# Designing an antibody Fv against a Streptomycetaceae carrier domain-containing protein

The target, a carrier domain-containing protein from Streptomycetaceae: MFVPYLSDLLEKSYKVPAPIDPDKSFQELEVDSLSLAELGAHLEDELDVTIDEEELTPATTVTALAGLLEARGAVLTA

The starting Fv, with its heavy chain (HC) and light chain (LC) each numbered sequentially: VH: QVQLQQSGPRLVRPSQTLSLTCAISGDSISASDYYWSWIRQSPSRGLEWLGRTNYSGSWSNEYAVSVKSRITVNPDTSRNQFTLQLNSVTPEDTALYYCARGQVSGRSFLFDYWGQGTLVTVSS VL: QSALTQPASVSGSPGQSITISCTGTSSDVGIPSGRTWYQQHPDKAPKVLLYYKHYRASGVSSRFSGSKSGNTASLTISGLQAEDQADYHCSSLASGRQYVFGGGTKLTVL

Backbone model:
């Protein structure tokens, strides 16, 4: 499951206050475009997946991003 | 047609405040997802990002760690400009200062429009 | 001690290809795909050449290309021309909401 992984990353690396509601958009979580660019690049590298620009926008939610990662075959390593 | 025009003094004495202004034309300073930034360049340190201000529902600032205790970047929406204030300058602050518009393109952060540059000398 | 290391200078003859490296020296600097390359002629502001995944900025010749290996991004200029003589800078986002430039590379065309 990617929701706990993304929530932890947002809290620790992007300083989004916990608890993180995974059904709020990144705009509602006050994550700016620069932080979204950093997040997208980090996920592509760590999980070896592709995330198109239009798939990660201020309107995207943590839940939706988690679903996208699963659909793209991303795997969390121990 | 986006243009950044810099102004401000070119000689500043040690311990004083360096103040520069960047006037924006062809774009609004409060346009979403633009990061209005100051960058300096010297032979010894090369290009060095100093700080930025951006509007996304509210104004946010971020400053380089090396100058965070001395720097302020302020937007002025009524004049469509932004300023740099760098306090307590020393000769090490002598550099060519640029303002620039930052943006995210793809997933890179880059500066696509730059001011003309202002060479500021810090000397007695 | 920039977090991005570039060679201080490179040189080449017209028509040759040259490559400039940009290596991250810590885990705190962004991955190579997110790095941006700038060209700077004397007395001019830097101009974007390459960005995300080595895309060329509008109007940049296809002679400019990018690649990556490990934590190194590389800029290659093929068919070297006299007007390519300039300084070249790489840059990246870095941890703590910072932004860093490499030390810059002076390209001389002989």
């Amino acid at each position: 499951m990617f929701v706990p992984y993304l929530s932890d990353l947002l809290e620790k690396s992007y300083k989004v206050p916990a608890p993180i509601d995974p059904d709020k958009s990144f705009q509602e979580l006050e994550v700016d475009s620069l932080s979204l660019a950093e997040l997208g690049a980090h996920l592509e590298d760590e999980l070896d997946v592709t995330i198109d620009e239009e798939e990660l926008t201020p309107a995207t939610t943590v839940t939706a991003l988690a679903g996208l990662l699963e659909a793209r075959g991303a795997v969390l390593t121990a | 047609q986006v243009q950044l025009q810099q102004s401000g003094p070119r000689l500043v004495r040690p311990s004083q405040t360096l103040s520069l202004t960047c006037a924006i034309s062809g774009d609004s300073i409060s346009a979403s997802d633009y990061y209005w930034s100051w960058i300096r360049q010297s032979p010894s340190r090369g290009l060095e990002w100093l700080g930025r201000t951006n509007y996304s529902g509210s104004w946010s600032n971020e400053y380089a760690v090396s100058v965070k205790s001395r720097i302020t970047v302020n937007p002025d929406t009524s004049r469509n400009q932004f300023t740099l204030q760098l306090n307590s300058v020393t000769p090490e602050d002598t550099a060519l200062y640029y303002c620039a518009r930052g943006q995210v393109s793809g997933r890179s952060f880059l500066f696509d429009y730059w001011g003309q540059g202002t060479l500021v000398t810090v000397s007695s | 001690q920039s977090a991005l290391t570039q060679p201080a200078s490179v040189s080449g003859s017209p028509g040759q290809s040259i490559t400039i490296s940009c290596t991250g020296t810590s885990s705190d600097v962004g991955i190579p795909s997110g790095r941006t390359w700038y060209q700077q002629h004397p007395d001019k502001a830097p101009k974007v050449l390459l960005y995300y995944k080595h895309y060329r900025a509008s109007g940049v010749s296809s002679r400019f290309s990018g690649s990556k290996s490990g934590n190194t991004a590389s800029l290659t200029i093929s068919g070297l021309q006299a007007e390519d003589q300039a300084d070249y800078h790489c840059s990246s986002l870095a941890s703590g909401r910072q932004y860093v430039f490499g030390g810059g590379t002076k390209l001389t065309v002989l």

All structures and binding effects described here were computed, and none was measured.

## The LC loops and CDR-H3

Step 1 swapped LC Tyr52 to His and LC Lys53 to Tyr in CDR-L2. Both original residues engaged target Glu44, the tyrosine through a hydrogen bond and the lysine through a salt bridge. According to the prediction, the pair made the binder no better or worse at holding the target. Neither replacement kept a steady contact, which suggested that these links to Glu44 contributed little overall. The starting Fv remained the working design.

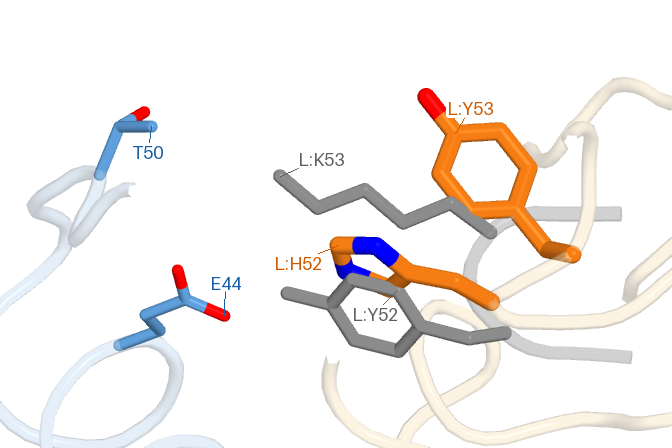
LC Tyr52 to His and LC Lys53 to Tyr near target Glu44 and Thr50, with old side chains in gray, new ones in orange and target residues in blue. Throughout, dashed lines are the polar contacts of just the one model drawn; the discussion ignores those that don't recur across predictions.

Step 2 combined HC Ser105 to Lys and HC Arg107 to Phe in CDR-H3 with LC Arg97 to Lys in CDR-L3. The serine had no lasting contact. HC Arg107 lay against target Ala37, Gly40 and Ile51, paired with Glu44 and hydrogen-bonded to the Ile51 backbone. LC Arg97 formed a salt bridge with target Asp32 and a hydrogen bond with Ser35.

With these swaps, predicted binding held steady, and they were set aside. The phenylalanine covered a broader patch, while HC Lys105 only grazed target Glu53 and LC Lys97 kept just a faint contact with target Ser35. A gain in one loop may have canceled a loss in the other.

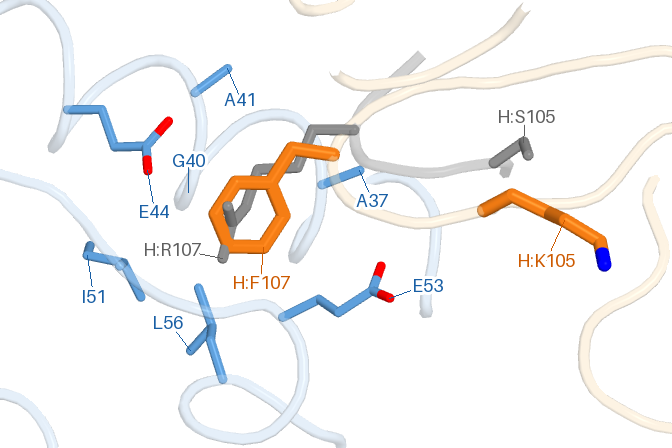
HC Arg107 to Phe and HC Ser105 to Lys, with target Ala37, Gly40, Ala41, Glu44, Ile51, Glu53 and Leu56.

Step 3 swapped HC Gly106 to Ala, at a CDR-H3 position that only brushed target Glu53. The variant was predicted to bind about as well and was not kept. The alanine's backbone hydrogen-bonded to Glu53, LC Tyr52 met target Ala41, and the framework residue LC Lys68 paired with target Asp45. Exposed polar groups must give up water to bond with each other, which may explain why the added contacts brought no clear benefit.

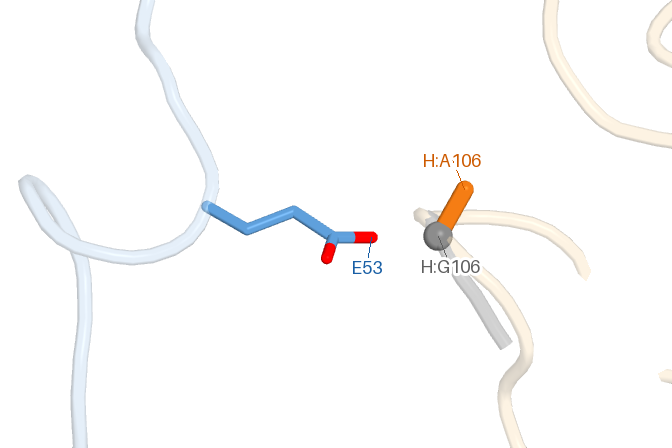
HC Gly106 to Ala beside target Glu53.

Step 4 swapped HC Ser105 to Lys and HC Arg107 to Phe, leaving the LC unchanged. As before, the serine had no steady partner, and the arginine reached across target Ala37, Gly40, Glu44 and Ile51. When this pair was applied, computed binding went up, and the variant became the working design.

HC Phe107 gave up the arginine's polar bonds and rested against target Ala37, Gly40, Ala41, Glu44, Ile51 and Leu56. Small residues on a helix leave room for a flat ring, and the nearby aliphatic side chains can shield it from water. The ring was the likelier contributor, since HC Lys105 hardly reached target Glu53, but the two swaps were not separated. The comparison with step 2 implied that LC Arg97 to Lys had erased the gain there.

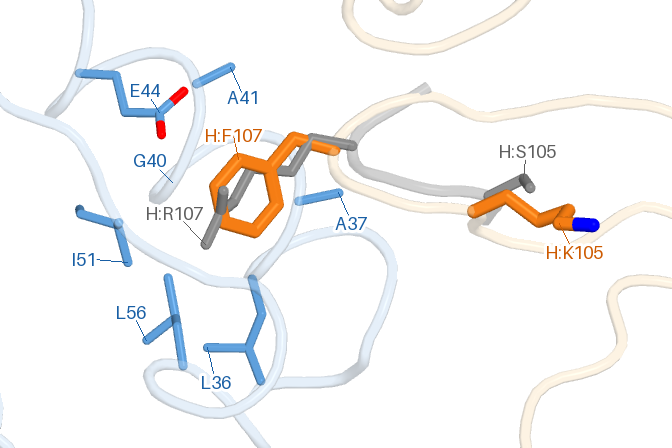
HC Arg107 to Phe and HC Ser105 to Lys, with target Leu36, Ala37, Gly40, Ala41, Glu44, Ile51 and Leu56.

## Around target Leu34 and Glu44

Step 5 swapped HC Phe109 to Val in CDR-H3 and LC Arg97 to Tyr. The phenylalanine sat against target Leu34, and the arginine held target Asp32 and Ser35. According to the prediction, the swaps made the binder worse at holding the target, so they were dropped. The valine scarcely reached Leu34, while the tyrosine kept a hydrogen bond to Ser35 but could not supply the salt bridge. Either the lost bulk or the lost charge could have been responsible.

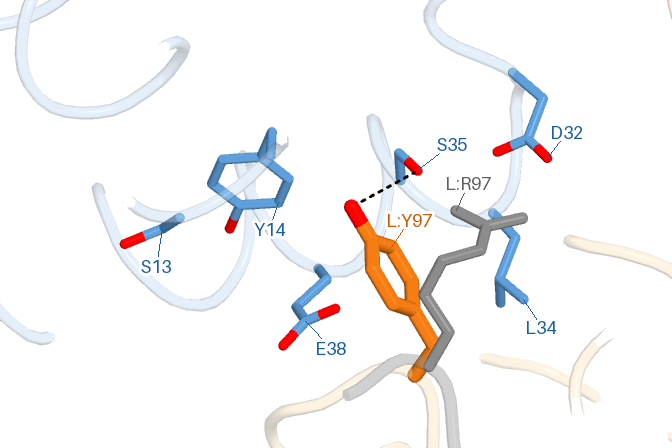
LC Arg97 to Tyr among target residues including Asp32, Leu34, Ser35 and Glu38.

Step 6 swapped HC Asp33 to Gly and HC Tyr35 to Phe in CDR-H1, together with LC Tyr52 to Phe. Both HC residues hydrogen-bonded to target Ser33, HC Tyr35 also touched target Leu34, and LC Tyr52 bonded to target Glu44. With these swaps, modelled binding weakened, and the working design stayed as it was.

The glycine made no steady contact. HC Phe35 still met target Leu34, and LC Phe52 leaned on target Ala41 and Glu44, but the hydrogen bonds were gone, as was the one from LC Arg97 to target Ser35. Removing several polar links together probably cost more than the rings could recover.

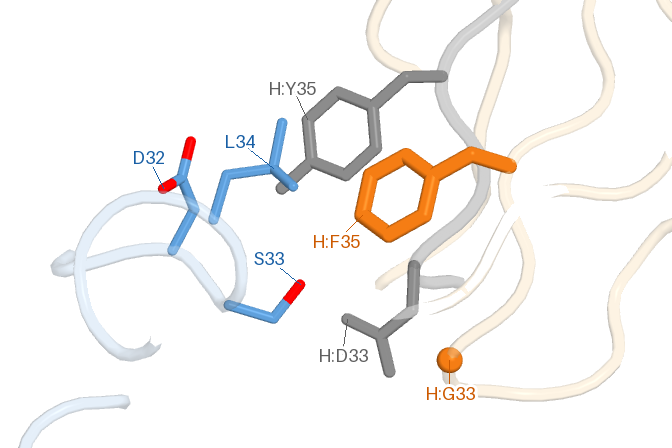
HC Tyr35 to Phe and HC Asp33 to Gly, with target Asp32, Ser33 and Leu34.

Step 7 swapped LC Tyr52 to Arg and LC Ala94 to His. The tyrosine hydrogen-bonded to target Glu44, and the alanine, in CDR-L3, skimmed target Glu38. The variant was expected to bind about as well and was not adopted. LC Arg52 paired with target Glu44 and bonded to the Ile51 backbone, while the histidine found no steady partner. Other LC residues gained contacts with target His42 and Asp45, but LC Arg97 lost its bond to target Ser35, so gains and losses may have balanced.

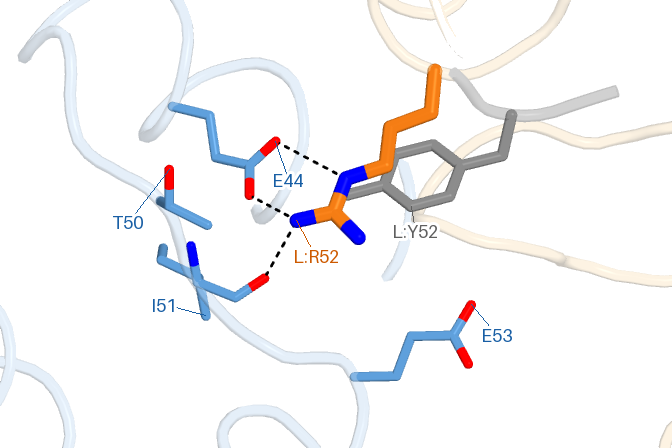
LC Tyr52 to Arg, with target Glu44, Thr50, Ile51 and Glu53.

Step 8 swapped only HC Phe109 to Ile, replacing the ring that lay against target Leu34. When this swap was applied, predicted binding went down, and the phenylalanine was retained. The isoleucine still touched Leu34, so the contacts alone did not explain the loss. A branched side chain may have filled the space less well than a broad ring.

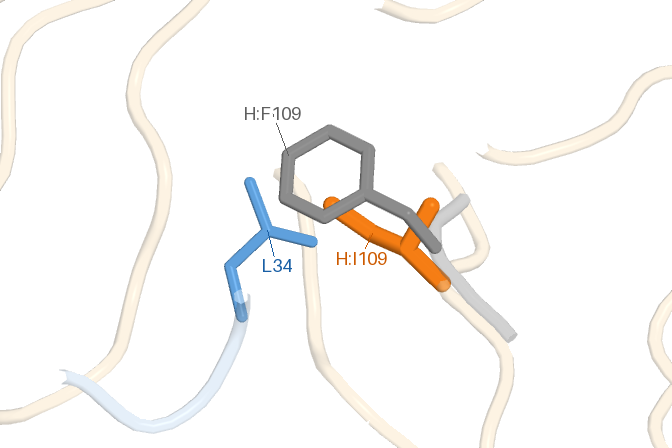
HC Phe109 to Ile beside target Leu34.

## The target helix and its amino-terminal end

Step 9 swapped HC Val104 to Tyr and HC Phe107 to Tyr in CDR-H3, and LC Ile31 to Leu in CDR-L1. The valine touched target Leu34 and Ala37, the phenylalanine covered the patch around target Gly40, and the isoleucine met target Ala41 and Asp45. According to the prediction, the swaps made the binder far worse at holding the target, and they were discarded. The binder could not be placed reliably, so no new contacts could be read. Crowding by the larger tyrosines was plausible, but no single swap could be blamed.

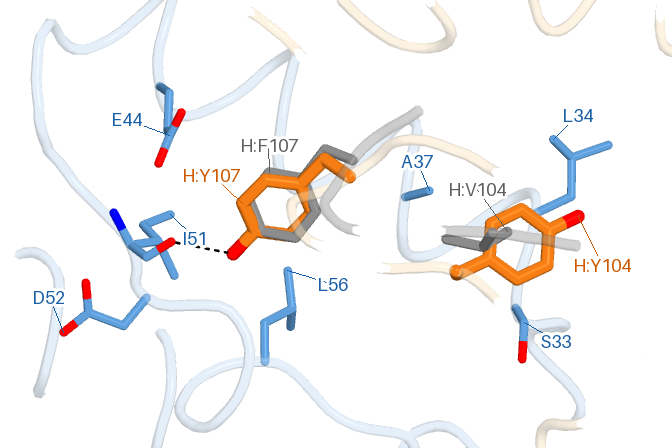
HC Phe107 to Tyr and HC Val104 to Tyr, with target residues including Leu34, Ala37, Glu44, Ile51 and Leu56.

Step 10 swapped HC Asp33 to Asn, removing the charge from a hydrogen-bond partner of target Ser33. With this swap, computed binding stayed about level, and the aspartate remained. The asparagine made only glancing contact with Ser33, suggesting that this hydrogen bond mattered little by itself.

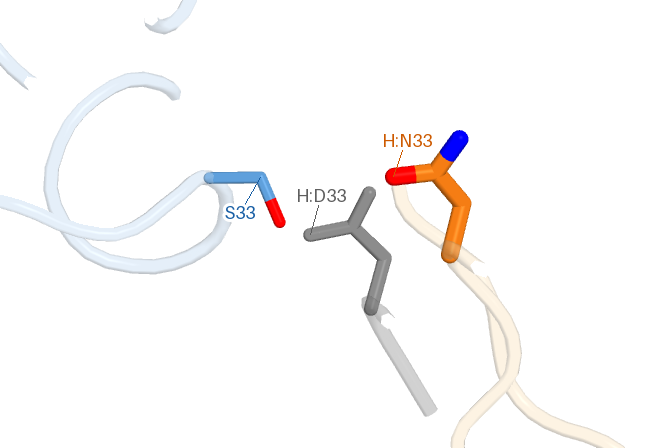
HC Asp33 to Asn beside target Ser33.

Step 11 swapped LC Ile31 to Asn, where the isoleucine lay against target Ala41 and Asp45. The variant was predicted to bind the target better and became the working design. The asparagine had no steady contact, but neighboring LC Pro32 settled onto Ala41 and Asp45, and HC Asp33 fitted against target Ser33. The benefit therefore seemed indirect, perhaps arising from how CDR-L1 sat on the helix.

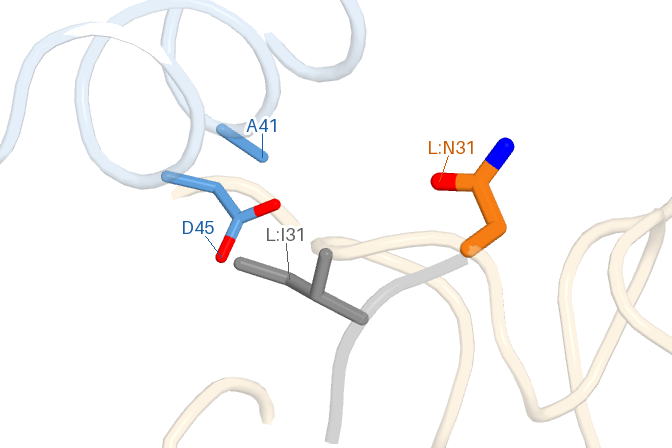
LC Ile31 to Asn, with target Ala41 and Asp45.

Step 12 swapped LC Arg97 to Lys alone. The arginine paired with target Asp32, lay along Leu34 and hydrogen-bonded to Ser35. When this swap was applied, modelled binding fell sharply, so the arginine stayed. The lysine hardly reached Asp32, and HC Asp33 and HC Tyr35 lost their bonds to target Ser33 and Asp32, respectively. As step 2 had hinted, positive charge alone seemed insufficient. Arginine's flat guanidinium group can bridge neighboring acceptors more readily than lysine's compact amine.

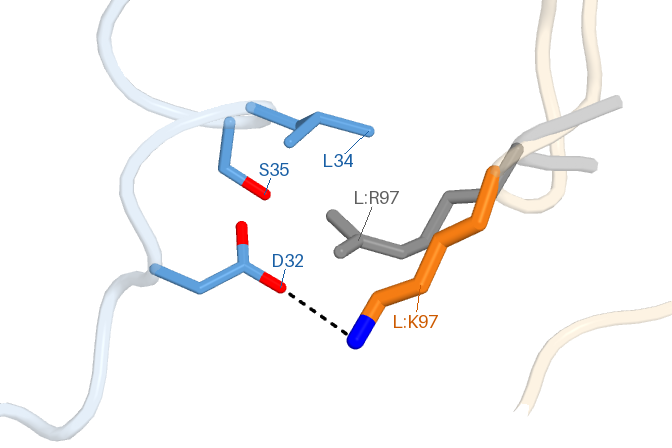
LC Arg97 to Lys, with target Asp32, Leu34 and Ser35.

## The helix face from target Leu34 to Asp45

Step 13 swapped HC Val104 to Ile, LC Asn31 to Arg and LC Pro32 to Leu. The valine touched target Ser33 and Ala37, the asparagine had no lasting partner, and the proline rested on target Ala41 and Asp45. According to the prediction, the swaps made the binder better at holding the target, and all three entered the working design.

The pose shifted. HC Ile104 met target Ser33 and Leu34. LC Arg31 formed a salt bridge with target Glu38, lay across Ala41 and His42, and hydrogen-bonded to His42. The backbone of LC Leu32 bonded to target Asp45, as did LC Ser33, while CDR-H1 lost hydrogen bonds to target Asp32 and Ser33. A closer polar match between CDR-L1 and this acidic face probably outweighed those losses, although no swap was isolated.

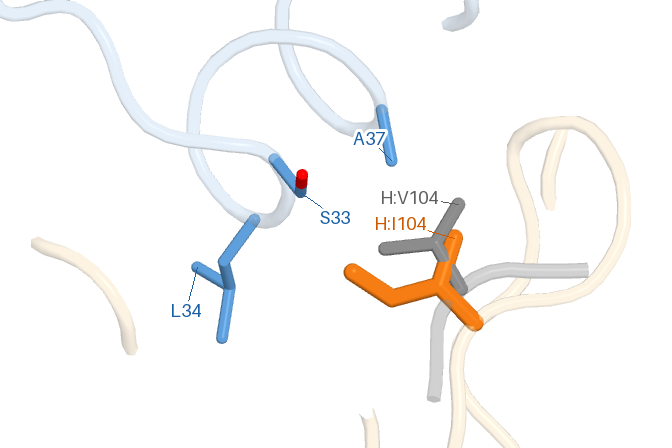
HC Val104 to Ile, with target Ser33, Leu34 and Ala37.

Step 14 swapped HC Lys105 to Ser, LC Arg31 to Ile and LC Arg97 to Lys. HC Lys105 brushed target Glu53, LC Arg31 engaged target Glu38, Ala41 and His42, and LC Arg97 held target Asp32, Leu34 and Ser35. The variant was expected to bind worse and was dropped.

The serine still grazed Glu53. The isoleucine touched Ala41 and His42 without polar bonds, and LC Lys97 kept only the Asp32 salt bridge. Loss of the arginines was the likely cause, though step 12 suggested that LC Arg97 to Lys could have accounted for it alone.

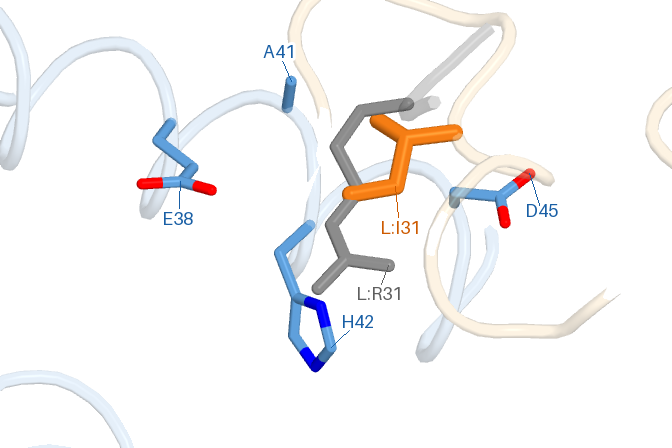
LC Arg31 to Ile, with target Glu38, Ala41, His42 and Asp45.

Step 15 swapped HC Arg52 to Ile in CDR-H2 and HC Phe109 to His. The arginine just reached target Leu34, while the phenylalanine sat against it. With these swaps, predicted binding weakened greatly, and neither was kept. The isoleucine had no steady contact, the histidine only skimmed Leu34, and CDR-L1 lost its backbone bonds to target Asp45. A smaller, more polar ring probably suited the leucine poorly, in keeping with steps 5 and 8, but the CDR-H2 swap may also have contributed.

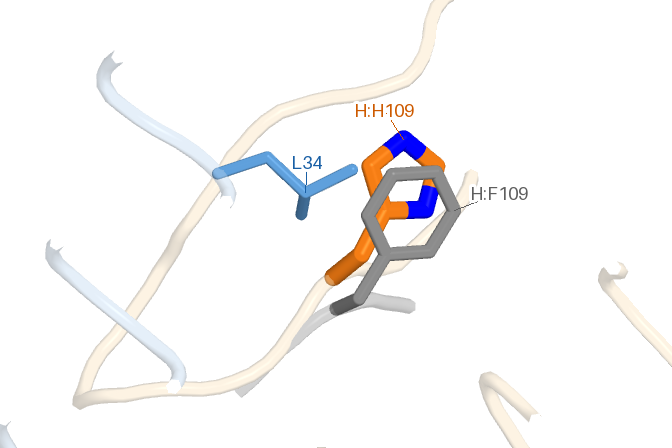
HC Phe109 to His beside target Leu34.

## The whole interface

The best design was the one from step 13: VH: QVQLQQSGPRLVRPSQTLSLTCAISGDSISASDYYWSWIRQSPSRGLEWLGRTNYSGSWSNEYAVSVKSRITVNPDTSRNQFTLQLNSVTPEDTALYYCARGQIKGFSFLFDYWGQGTLVTVSS VL: QSALTQPASVSGSPGQSITISCTGTSSDVGRLSGRTWYQQHPDKAPKVLLYYKHYRASGVSSRFSGSKSGNTASLTISGLQAEDQADYHCSSLASGRQYVFGGGTKLTVL

It differed from the start by HC Val104 to Ile, HC Ser105 to Lys, HC Arg107 to Phe, LC Ile31 to Arg and LC Pro32 to Leu. It was predicted to bind far better than the starting Fv, with a confidently modelled interface.

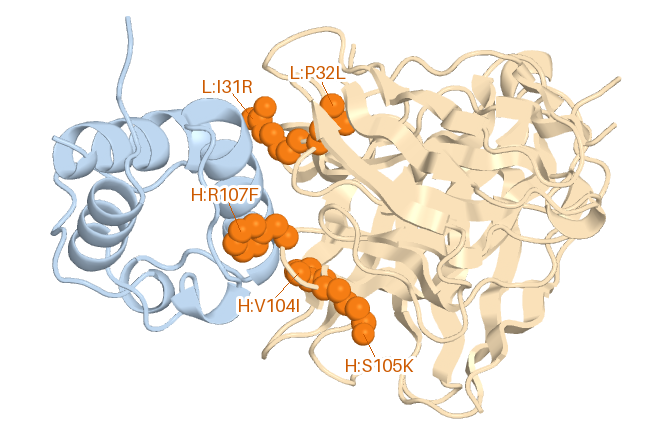
The final complex, with the target in pale blue, the binder in pale orange and side chains that differ from the start as orange spheres.

The predictions favored a nonpolar center bordered by positive charges. In the center, HC Phe107 covered the patch around target Ala37, Gly40, Ile51 and Leu56. HC Phe109 joined HC Tyr35, HC Ile104 and LC Leu93 around target Leu34. At the border, the clearest preference was for arginine at LC 97, facing target Asp32 and Ser35. The favored design also set LC Arg31 against target Glu38 and His42, with the adjoining backbone bonded to Asp45, while LC Lys53 and LC Lys68 paired with target Glu44 and Asp45.

The predictions disfavored lysine at LC 97 and every variant with a smaller or more polar residue at HC 109. They also disfavored the combination that placed tyrosines at HC 104 and 107, and the one that stripped several hydrogen-bonding groups at once. Adding or removing a polar link to target Ser33, Glu44 or Glu53 often changed little. Overall, they favored keeping both phenylalanines and the arginine at LC 97, then fitting CDR-L1 to the acidic face of the helix.